A binder at this site had to cover exposed nonpolar side chains while satisfying the charges around them: several carboxylates and an arginine on a largely helical surface. The target was a DUF4351 domain-containing protein from Clostridium, and the binder was a nanobody. All structures and changes in binding were computed, and none was checked by experiment.

Target sequence: MTDLGKSLIQEGIEKGKAEGIEEGKAELLIKQLMKKFKKVPNEYKEKIKTLPKETIELIAIDIFELNSVEELERYF

Starting nanobody: EVQLVESGGGLVQAGGSLGLSCSASGLTVSDNHNGWYRQAPGKQREFVARIKDDGRITYADTVKGRFTISRDNAKNTVYLQMNSLKPEDTAVYYCSSLGPRSGVYWGQGTLVTVSS

Computed backbone of the complex, before any changes:
Amino acid sequence: MTDLGKSLIQEGIEKGKAEGIEEGKAELLIKQLMKKFKKVPNEYKEKIKTLPKETIELIAIDIFELNSVEELERYF
Amino acid sequence: EVQLVESGGGLVQAGGSLGLSCSASGLTVSDNHNGWYRQAPGKQREFVARIKDDGRITYADTVKGRFTISRDNAKNTVYLQMNSLKPEDTAVYYCSSLGPRSGVYWGQGTLVTVSS
């Protein structure tokens, strides 16, 4: 892959984040939770996608203080 | 209607102390997880302290030993006692309340300014 090709891919990723901020926040949160806990139940992933933005943002702030994936139940 | 009202913010010298209060109506603080968060200018809101419905308390590493969260269930109020304040503690402080099926509520914030 050329340097120009890598640059265009990176630009597309950054544009996607900017244009889908609301949907991207939920998806990024799910990715971070999977990284931290290795597995996140599909039920929880679906519930996260329907949460108000304020609640998604709170989970993202709280993520390092969560000790288990089951603690997500409080936010639903 | 749920309402959280922070009070106690102000200007304080470095090394000083300040107590914040979060008065709740429309919910019962003892049923919820209650927290304090702060946002300095140009920064993202960050966790400060939490008291869970079962009474367990957690602090951000940056405030451990200096800040104390507590609640008074009879007054339906959550407190944050801040000691040994530093200029980097300057921020708008927000209280939050998280119910098991009611989502999150935020207060309006109270400004704390710590001068050197």
């Amino acid at each position: 892959m050329t340097d120009l090709g890598k640059s265009l891919i990176q630009e597309g990723i950054e544009k996607g984040k900017a244009e889908g901020i609301e949907e991207g926040k939920a998806e990024l949160l799910i990715k971070q939770l999977m990284k931290k806990f290795k597995k996140v139940p599909n039920e929880y992933k679906e519930k996260i996608k329907t949460l108000p933005k304020e609640t998604i943002e709170l989970i993202a702030i709280d993520i390092f203080e969560l000790n288990s994936v089951e603690e997500l139940e409080r936010y639903f | 209607e749920v309402q959280l009202v922070e009070s106690g913010g102000g200007l304080v010298q470095a090394g000083g102390s300040l107590g914040l209060s979060c008065s709740a109506s429309g919910l019962t603080v003892s049923d919820n997880h209650n927290g304090w968060y702060r946002q300095a200018p140009g920064k993202q809101r960050e966790f400060v302290a939490r008291i869970k419905d079962d009474g367990r308390i957690t602090y951000a590493d940056t405030v451990k030993g200096r800040f104390t969260i507590s609640r008074d269930n009879a007054k339906n109020t959550v407190y944050l006692q801040m000691n040994s304040l530093k200029p980097e503690d300057t921020a708008v402080y927000y209280c939050s309340s998280l119910g098991p099926r009611s989502g999150v509520y935020w207060g309006q914030g109270t400004l704390v300014t710590v001068s050197s």

Residues were numbered sequentially along each chain, not by an antibody scheme. In the starting design, the first reference, the binder's Tyr37, Leu98, Val104 and Trp106 gathered around target Leu58. Arg50, Lys52 and Asp53 of CDR2 formed salt bridges with target Asp62, Glu71 and Arg74, respectively.

The first mutant combined Lys52 to Tyr in CDR2 with Leu98 to Phe and Gly99 to Ala in CDR3, and its predicted affinity was much higher. Position 52 traded its salt bridge with target Glu71 for packing against Arg74. Phe98 kept target Leu58 and Tyr75 and reached Thr55 in place of Arg74, while Ala99 made no lasting contact. The binder shifted, bringing its Pro100 onto target Tyr75 and Phe76 and breaking its Asp53 salt bridge. Better packing may have outweighed the lost ion pairs, though no substitution was isolated. This became the reference.

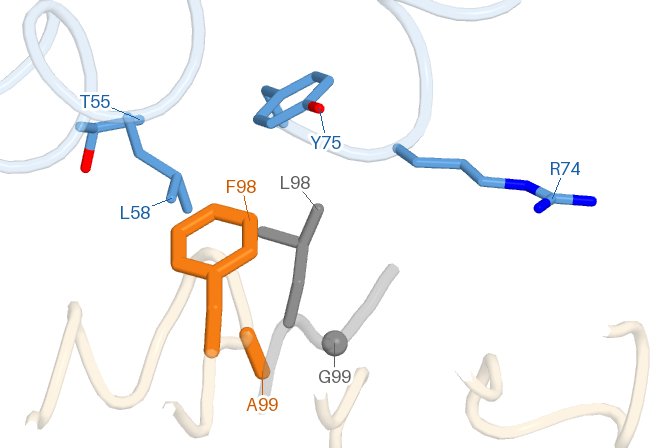
Leu98 to Phe and Gly99 to Ala, with old side chains in gray, new ones in orange, and target Thr55, Leu58, Arg74 and Tyr75 in blue. These views use one predicted model apiece and draw its polar contacts as dashes; a bond that most other predictions lack is treated as absent in the text.

Asn32 to Tyr in CDR1, with Thr58 to Lys in CDR2, was predicted to stabilize the complex. Neither old residue had held a steady contact, nor did Tyr32. The longer Lys58 lay against target Glu65, hydrogen-bonded to its backbone and formed a salt bridge with Glu71, making it the likelier contributor. Both substitutions were carried forward.

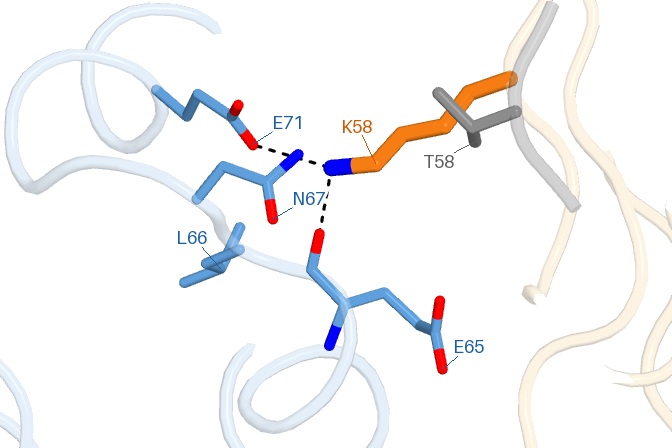
Thr58 to Lys beside target Glu65, Leu66, Asn67 and Glu71.

Phe98 to Tyr with Pro100 to Leu was expected to reduce affinity sharply. In the reference, both CDR3 residues rested on target Tyr75. The mutant could not be placed reliably, so contacts could not show whether the added hydroxyl or the loss of proline's rigid ring mattered more.

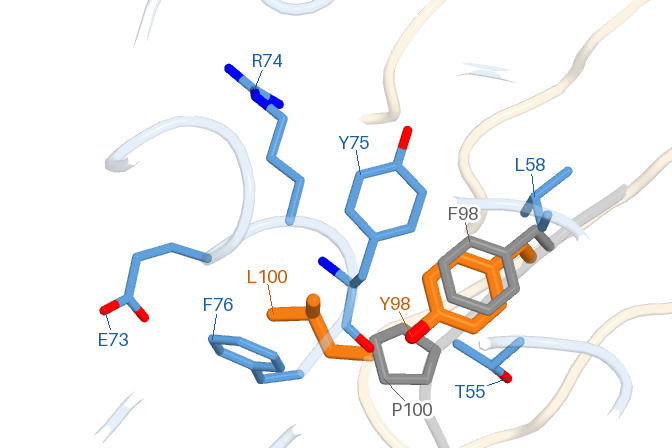
Phe98 to Tyr and Pro100 to Leu near target Thr55, Leu58, Tyr75 and Phe76.

Changing Arg50 to Phe, Arg56 to Asp and Lys58 to Asn made the nanobody far less likely to bind, by the model. No dependable pose emerged. Asp56 might have relieved repulsion from target Arg74, but CDR2 had given up the cations that paired with target Asp62 and Glu71, plausibly a greater cost.

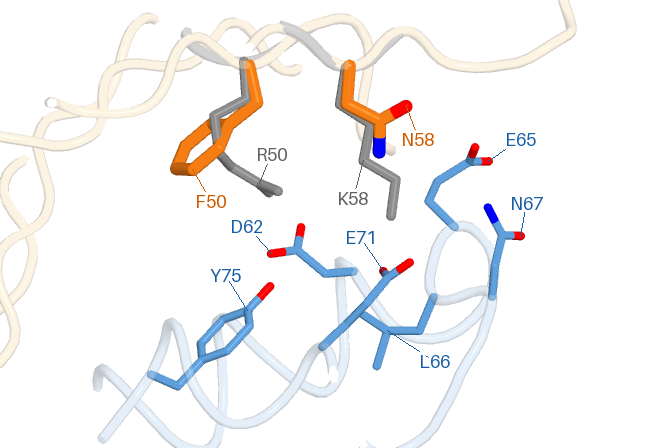
Lys58 to Asn and Arg50 to Phe, overlaid on the reference pose, with target Asp62, Glu65, Glu71 and Tyr75.

Predicted affinity was much lower with Tyr52 to Trp, Lys58 to Gln and Phe98 to Gln. Trp52 still lay against target Arg74. Gln58 kept the hydrogen bond to the target's Glu65 backbone but lost the packing there and the Glu71 salt bridge, and Gln98 touched only target Leu58. A neutral amide seemed a poor replacement for a charge, a nonpolar ring, or both.

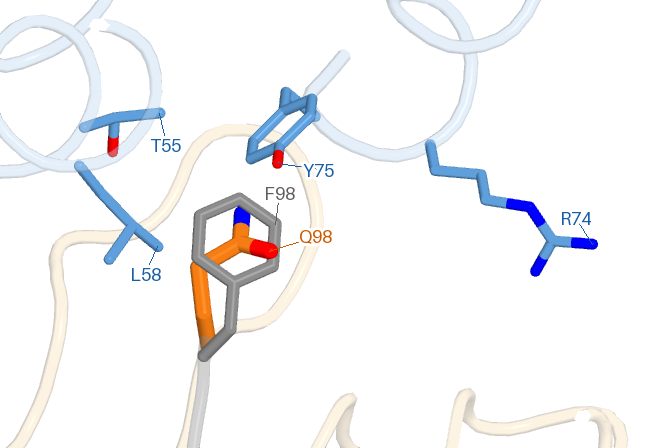
Phe98 to Gln among target Thr55, Leu58, Arg74 and Tyr75.

Arg50 to Asn with Phe98 to Leu was predicted to destabilize the complex greatly, and the binding geometry was uncertain. Short, neutral asparagine could not reproduce the salt bridge to target Asp62, and leucine offered less surface than the ring that had spanned target Thr55, Leu58 and Tyr75. Either could have contributed.

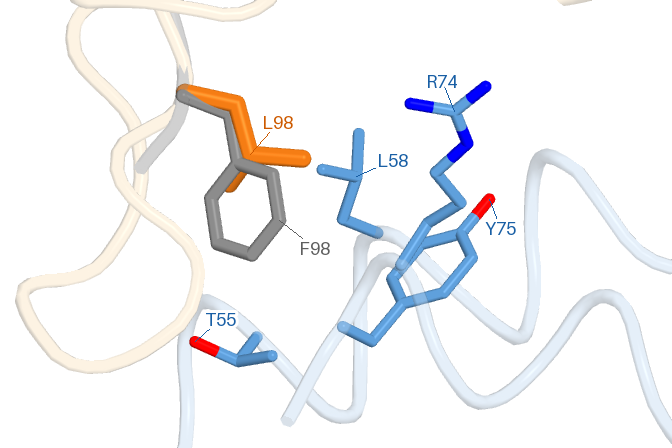
Phe98 to Leu, overlaid on the reference pose, with target Thr55, Leu58, Arg74 and Tyr75.

Arg50 to Leu with Phe98 to Tyr was predicted to diminish binding severely. The model settled on no trustworthy arrangement. In the reference pose, leucine would have left target Asp62 without its counter-charge, a possible explanation that could not be separated from the tyrosine's effect.

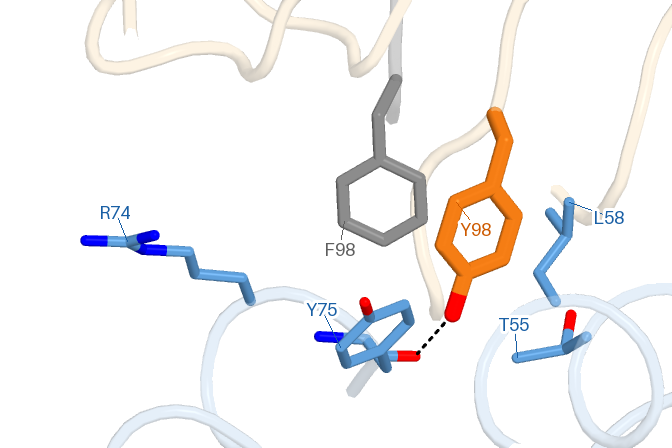
Phe98 to Tyr near target Thr55, Leu58, Arg74 and Tyr75.

The mutant carrying Arg50 to Ile, Tyr52 to Arg and Pro100 to Val had far lower predicted affinity. Its contacts could not be assigned with confidence. It removed the partner of target Asp62, put a cation where tyrosine had met target Arg74, and replaced the proline that lay on target Tyr75 and Phe76, all plausible penalties.

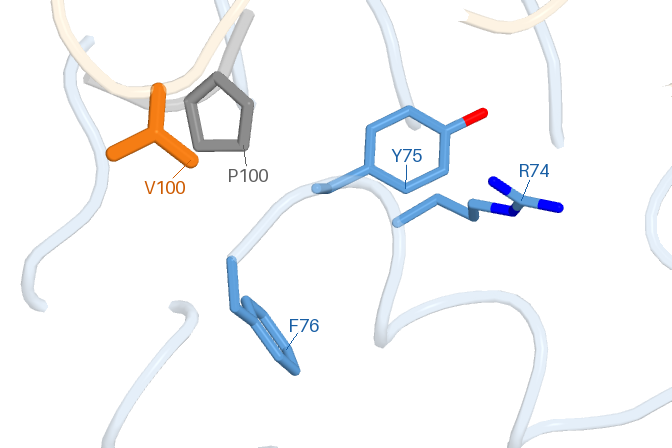
Pro100 to Val, overlaid on the reference pose, with target Arg74, Tyr75 and Phe76.

Asp54 to Val and Tyr59 to His, both in CDR2, were together expected to reduce affinity greatly. Asp54 had formed a salt bridge with target Arg74, whereas valine found no stable contact. Position 59 only grazed target Glu65 before and after, so the lost ion pair was the most visible change, though not a proven cause.

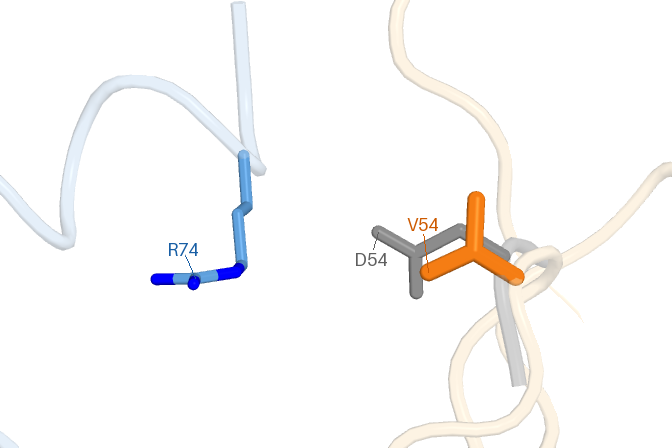
Asp54 to Val beside target Arg74.

With Lys58 to Tyr and Phe98 to Tyr, the model rated binding much less likely. Tyr98 preserved the ring's packing and added a hydrogen bond to the backbone of target Tyr75, and binder His33 and Asp53 gained contacts with target Arg74. Tyr58, however, merely brushed target Asn67 and Glu71. Losing the lysine's salt bridge and backbone hydrogen bond probably outweighed those gains.

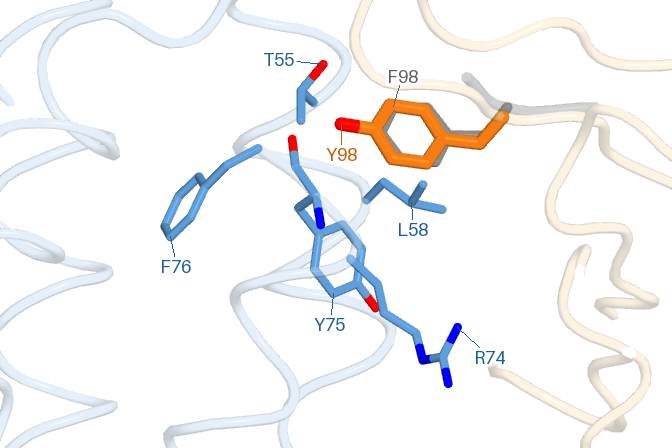
Phe98 to Tyr with target Thr55, Leu58, Arg74, Tyr75 and Phe76.

Lys58 to Trp, paired with Val104 to Tyr in CDR3, was predicted to destabilize the complex strongly. No reliable pose was obtained. Tryptophan lacked the charge to pair with target Glu71, and tyrosine may have been too bulky where valine had fitted against target Glu54 and Leu58.

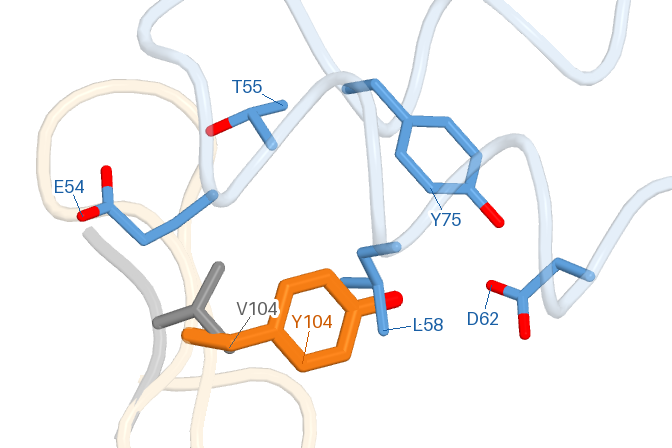
Val104 to Tyr, overlaid on the reference pose, with target Glu54, Thr55 and Leu58.

Tyr52 to Lys with Arg56 to Pro left predicted affinity about the same. Pro56 removed one positive charge near target Arg74, but Lys52 introduced another in place of ring packing. Binder Arg50 also approached that arginine and gained a salt bridge with target Glu65. Binder Asp54 lost its salt bridge, suggesting that this pair was dispensable in some settings. The reference was retained.

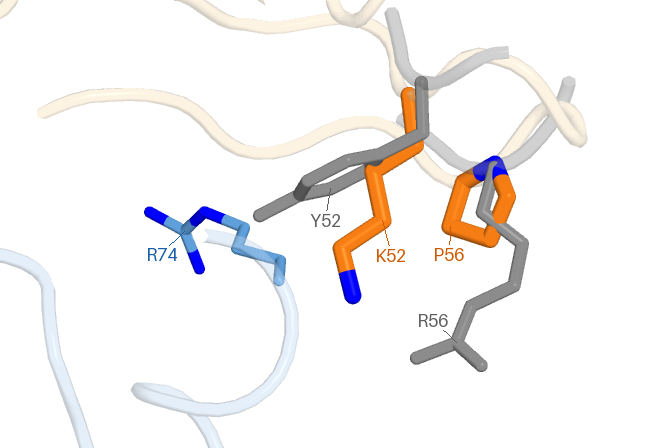
Tyr52 to Lys and Arg56 to Pro around target Arg74.

His33 to Trp in CDR1, together with Arg56 to Lys and Phe98 to Ile, was predicted to boost binding. Histidine had scarcely reached target Arg74, while the larger indole covered both Arg74 and Tyr75. Ile98 contacted only target Leu58, and Lys56 kept a positive charge near target Arg74. Binder Arg50 gained a hydrogen bond to target Tyr75, the Pro100 backbone gained one to target Thr55, and Arg101 took over from Pro100 against target Phe76. Tryptophan may have supplied packing that the smaller residue at 98 gave up. All three substitutions entered the reference.

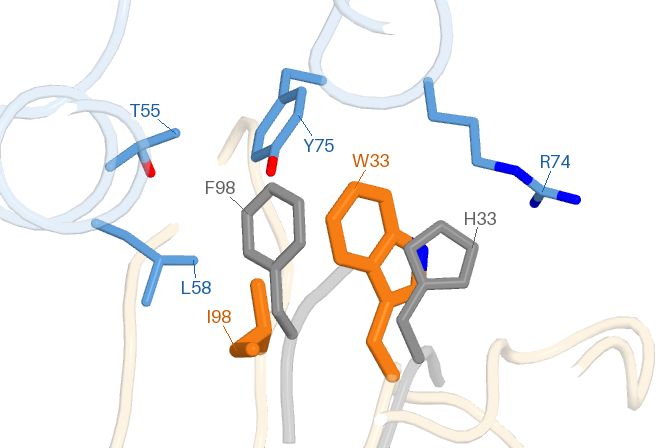
Phe98 to Ile and His33 to Trp with target Thr55, Leu58, Arg74 and Tyr75.

In CDR3, Arg101 to Thr with Val104 to His gave much lower predicted affinity. Arginine had lain against target Phe76 and hydrogen-bonded to its backbone, whereas the short threonine made only glancing contacts. His104 kept valine's partners and added a hydrogen bond to target Thr55, but binder Trp106 left target Leu58 and Arg50 lost its bond to target Tyr75. The new bond apparently did not repay these losses.

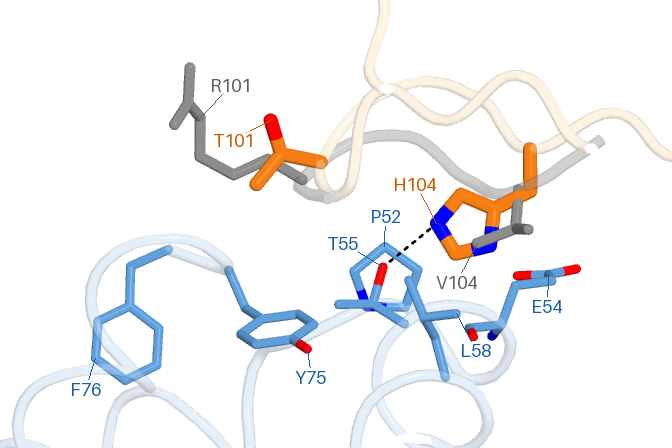
Val104 to His and Arg101 to Thr near target Glu54, Thr55, Leu58 and Phe76.

Trp33 to His with Tyr52 to His was expected to reduce affinity substantially. Both histidines packed against target Arg74 and hydrogen-bonded to it, His33 through the target backbone, but position 33 no longer reached target Tyr75. Broad aromatic coverage seemed worth more here than extra hydrogen bonds, which must compete with water.

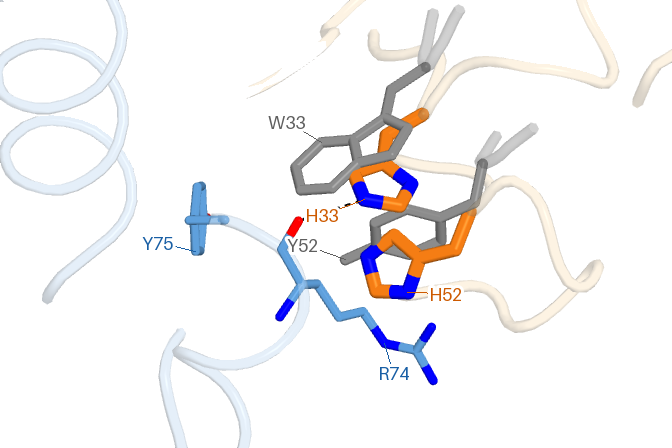
Trp33 to His and Tyr52 to His beside target Arg74 and Tyr75.

The combination of Tyr52 to His, Lys56 to Thr and Arg101 to Gly was predicted to diminish binding greatly. Thr56 removed a like charge near target Arg74, but His52 no longer packed there. Gly101 made a backbone hydrogen bond with target Phe76 yet had no side chain to cover it. The hydrogen bonds from binder Arg50 and Pro100 also disappeared, as did Lys58's packing on target Glu65, suggesting a wider loosening.

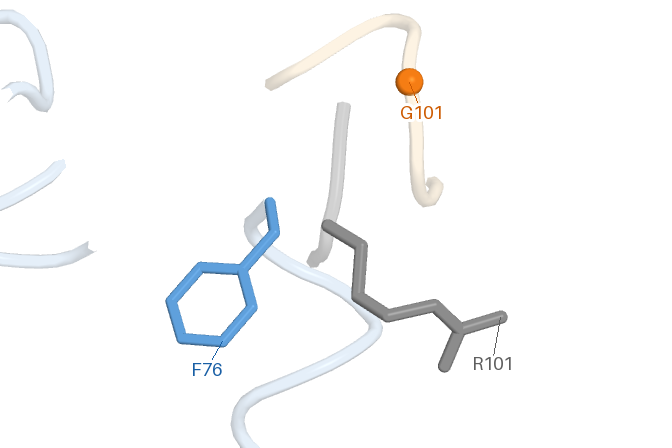
Arg101 to Gly beside target Phe76, with the reference binder overlaid on the mutant's pose.

The best design overall was the reference established by the thirteenth mutant, with far higher predicted affinity than the start. It carried Asn32 to Tyr, His33 to Trp, Lys52 to Tyr, Arg56 to Lys, Thr58 to Lys, Leu98 to Ile and Gly99 to Ala.

Final nanobody: EVQLVESGGGLVQAGGSLGLSCSASGLTVSDYWNGWYRQAPGKQREFVARIYDDGKIKYADTVKGRFTISRDNAKNTVYLQMNSLKPEDTAVYYCSSIAPRSGVYWGQGTLVTVSS

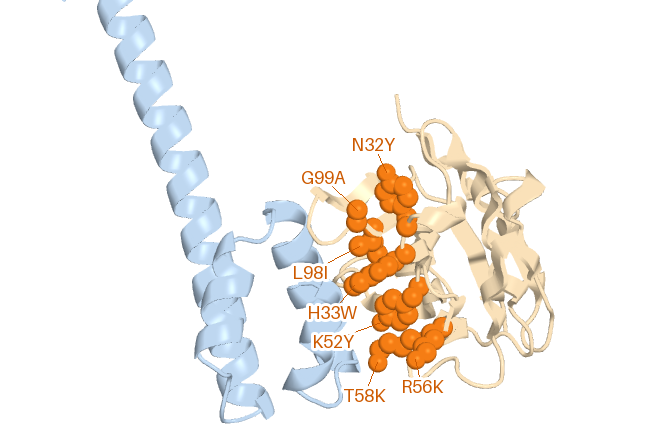
The whole final complex, with the target in pale blue, the binder in pale orange and side chains that differ from the start as orange spheres.

The predictions favored long cations at binder positions 50 and 58, facing target Asp62 and Glu71. Every mutant that replaced Arg50 or Lys58 fared much worse, although each also carried other substitutions. Around target Arg74 and Tyr75, they favored broad aromatic surface from binder Trp33 and Tyr52, with Asp54 providing a counter-charge, though one mutant gave up Tyr52 and that ion pair at no net cost. Target Leu58 was best served by hydrophobic packing from Ile98 and Val104 in CDR3 and Tyr37 and Trp106 in the framework, while binder Pro100 and the long Arg101 covered the target's C-terminal aromatics. The predictions argued against combinations that neutralized the two cations, put polar groups at binder position 98, enlarged Val104, shortened Arg101 or traded aromatic packing for a few more hydrogen bonds.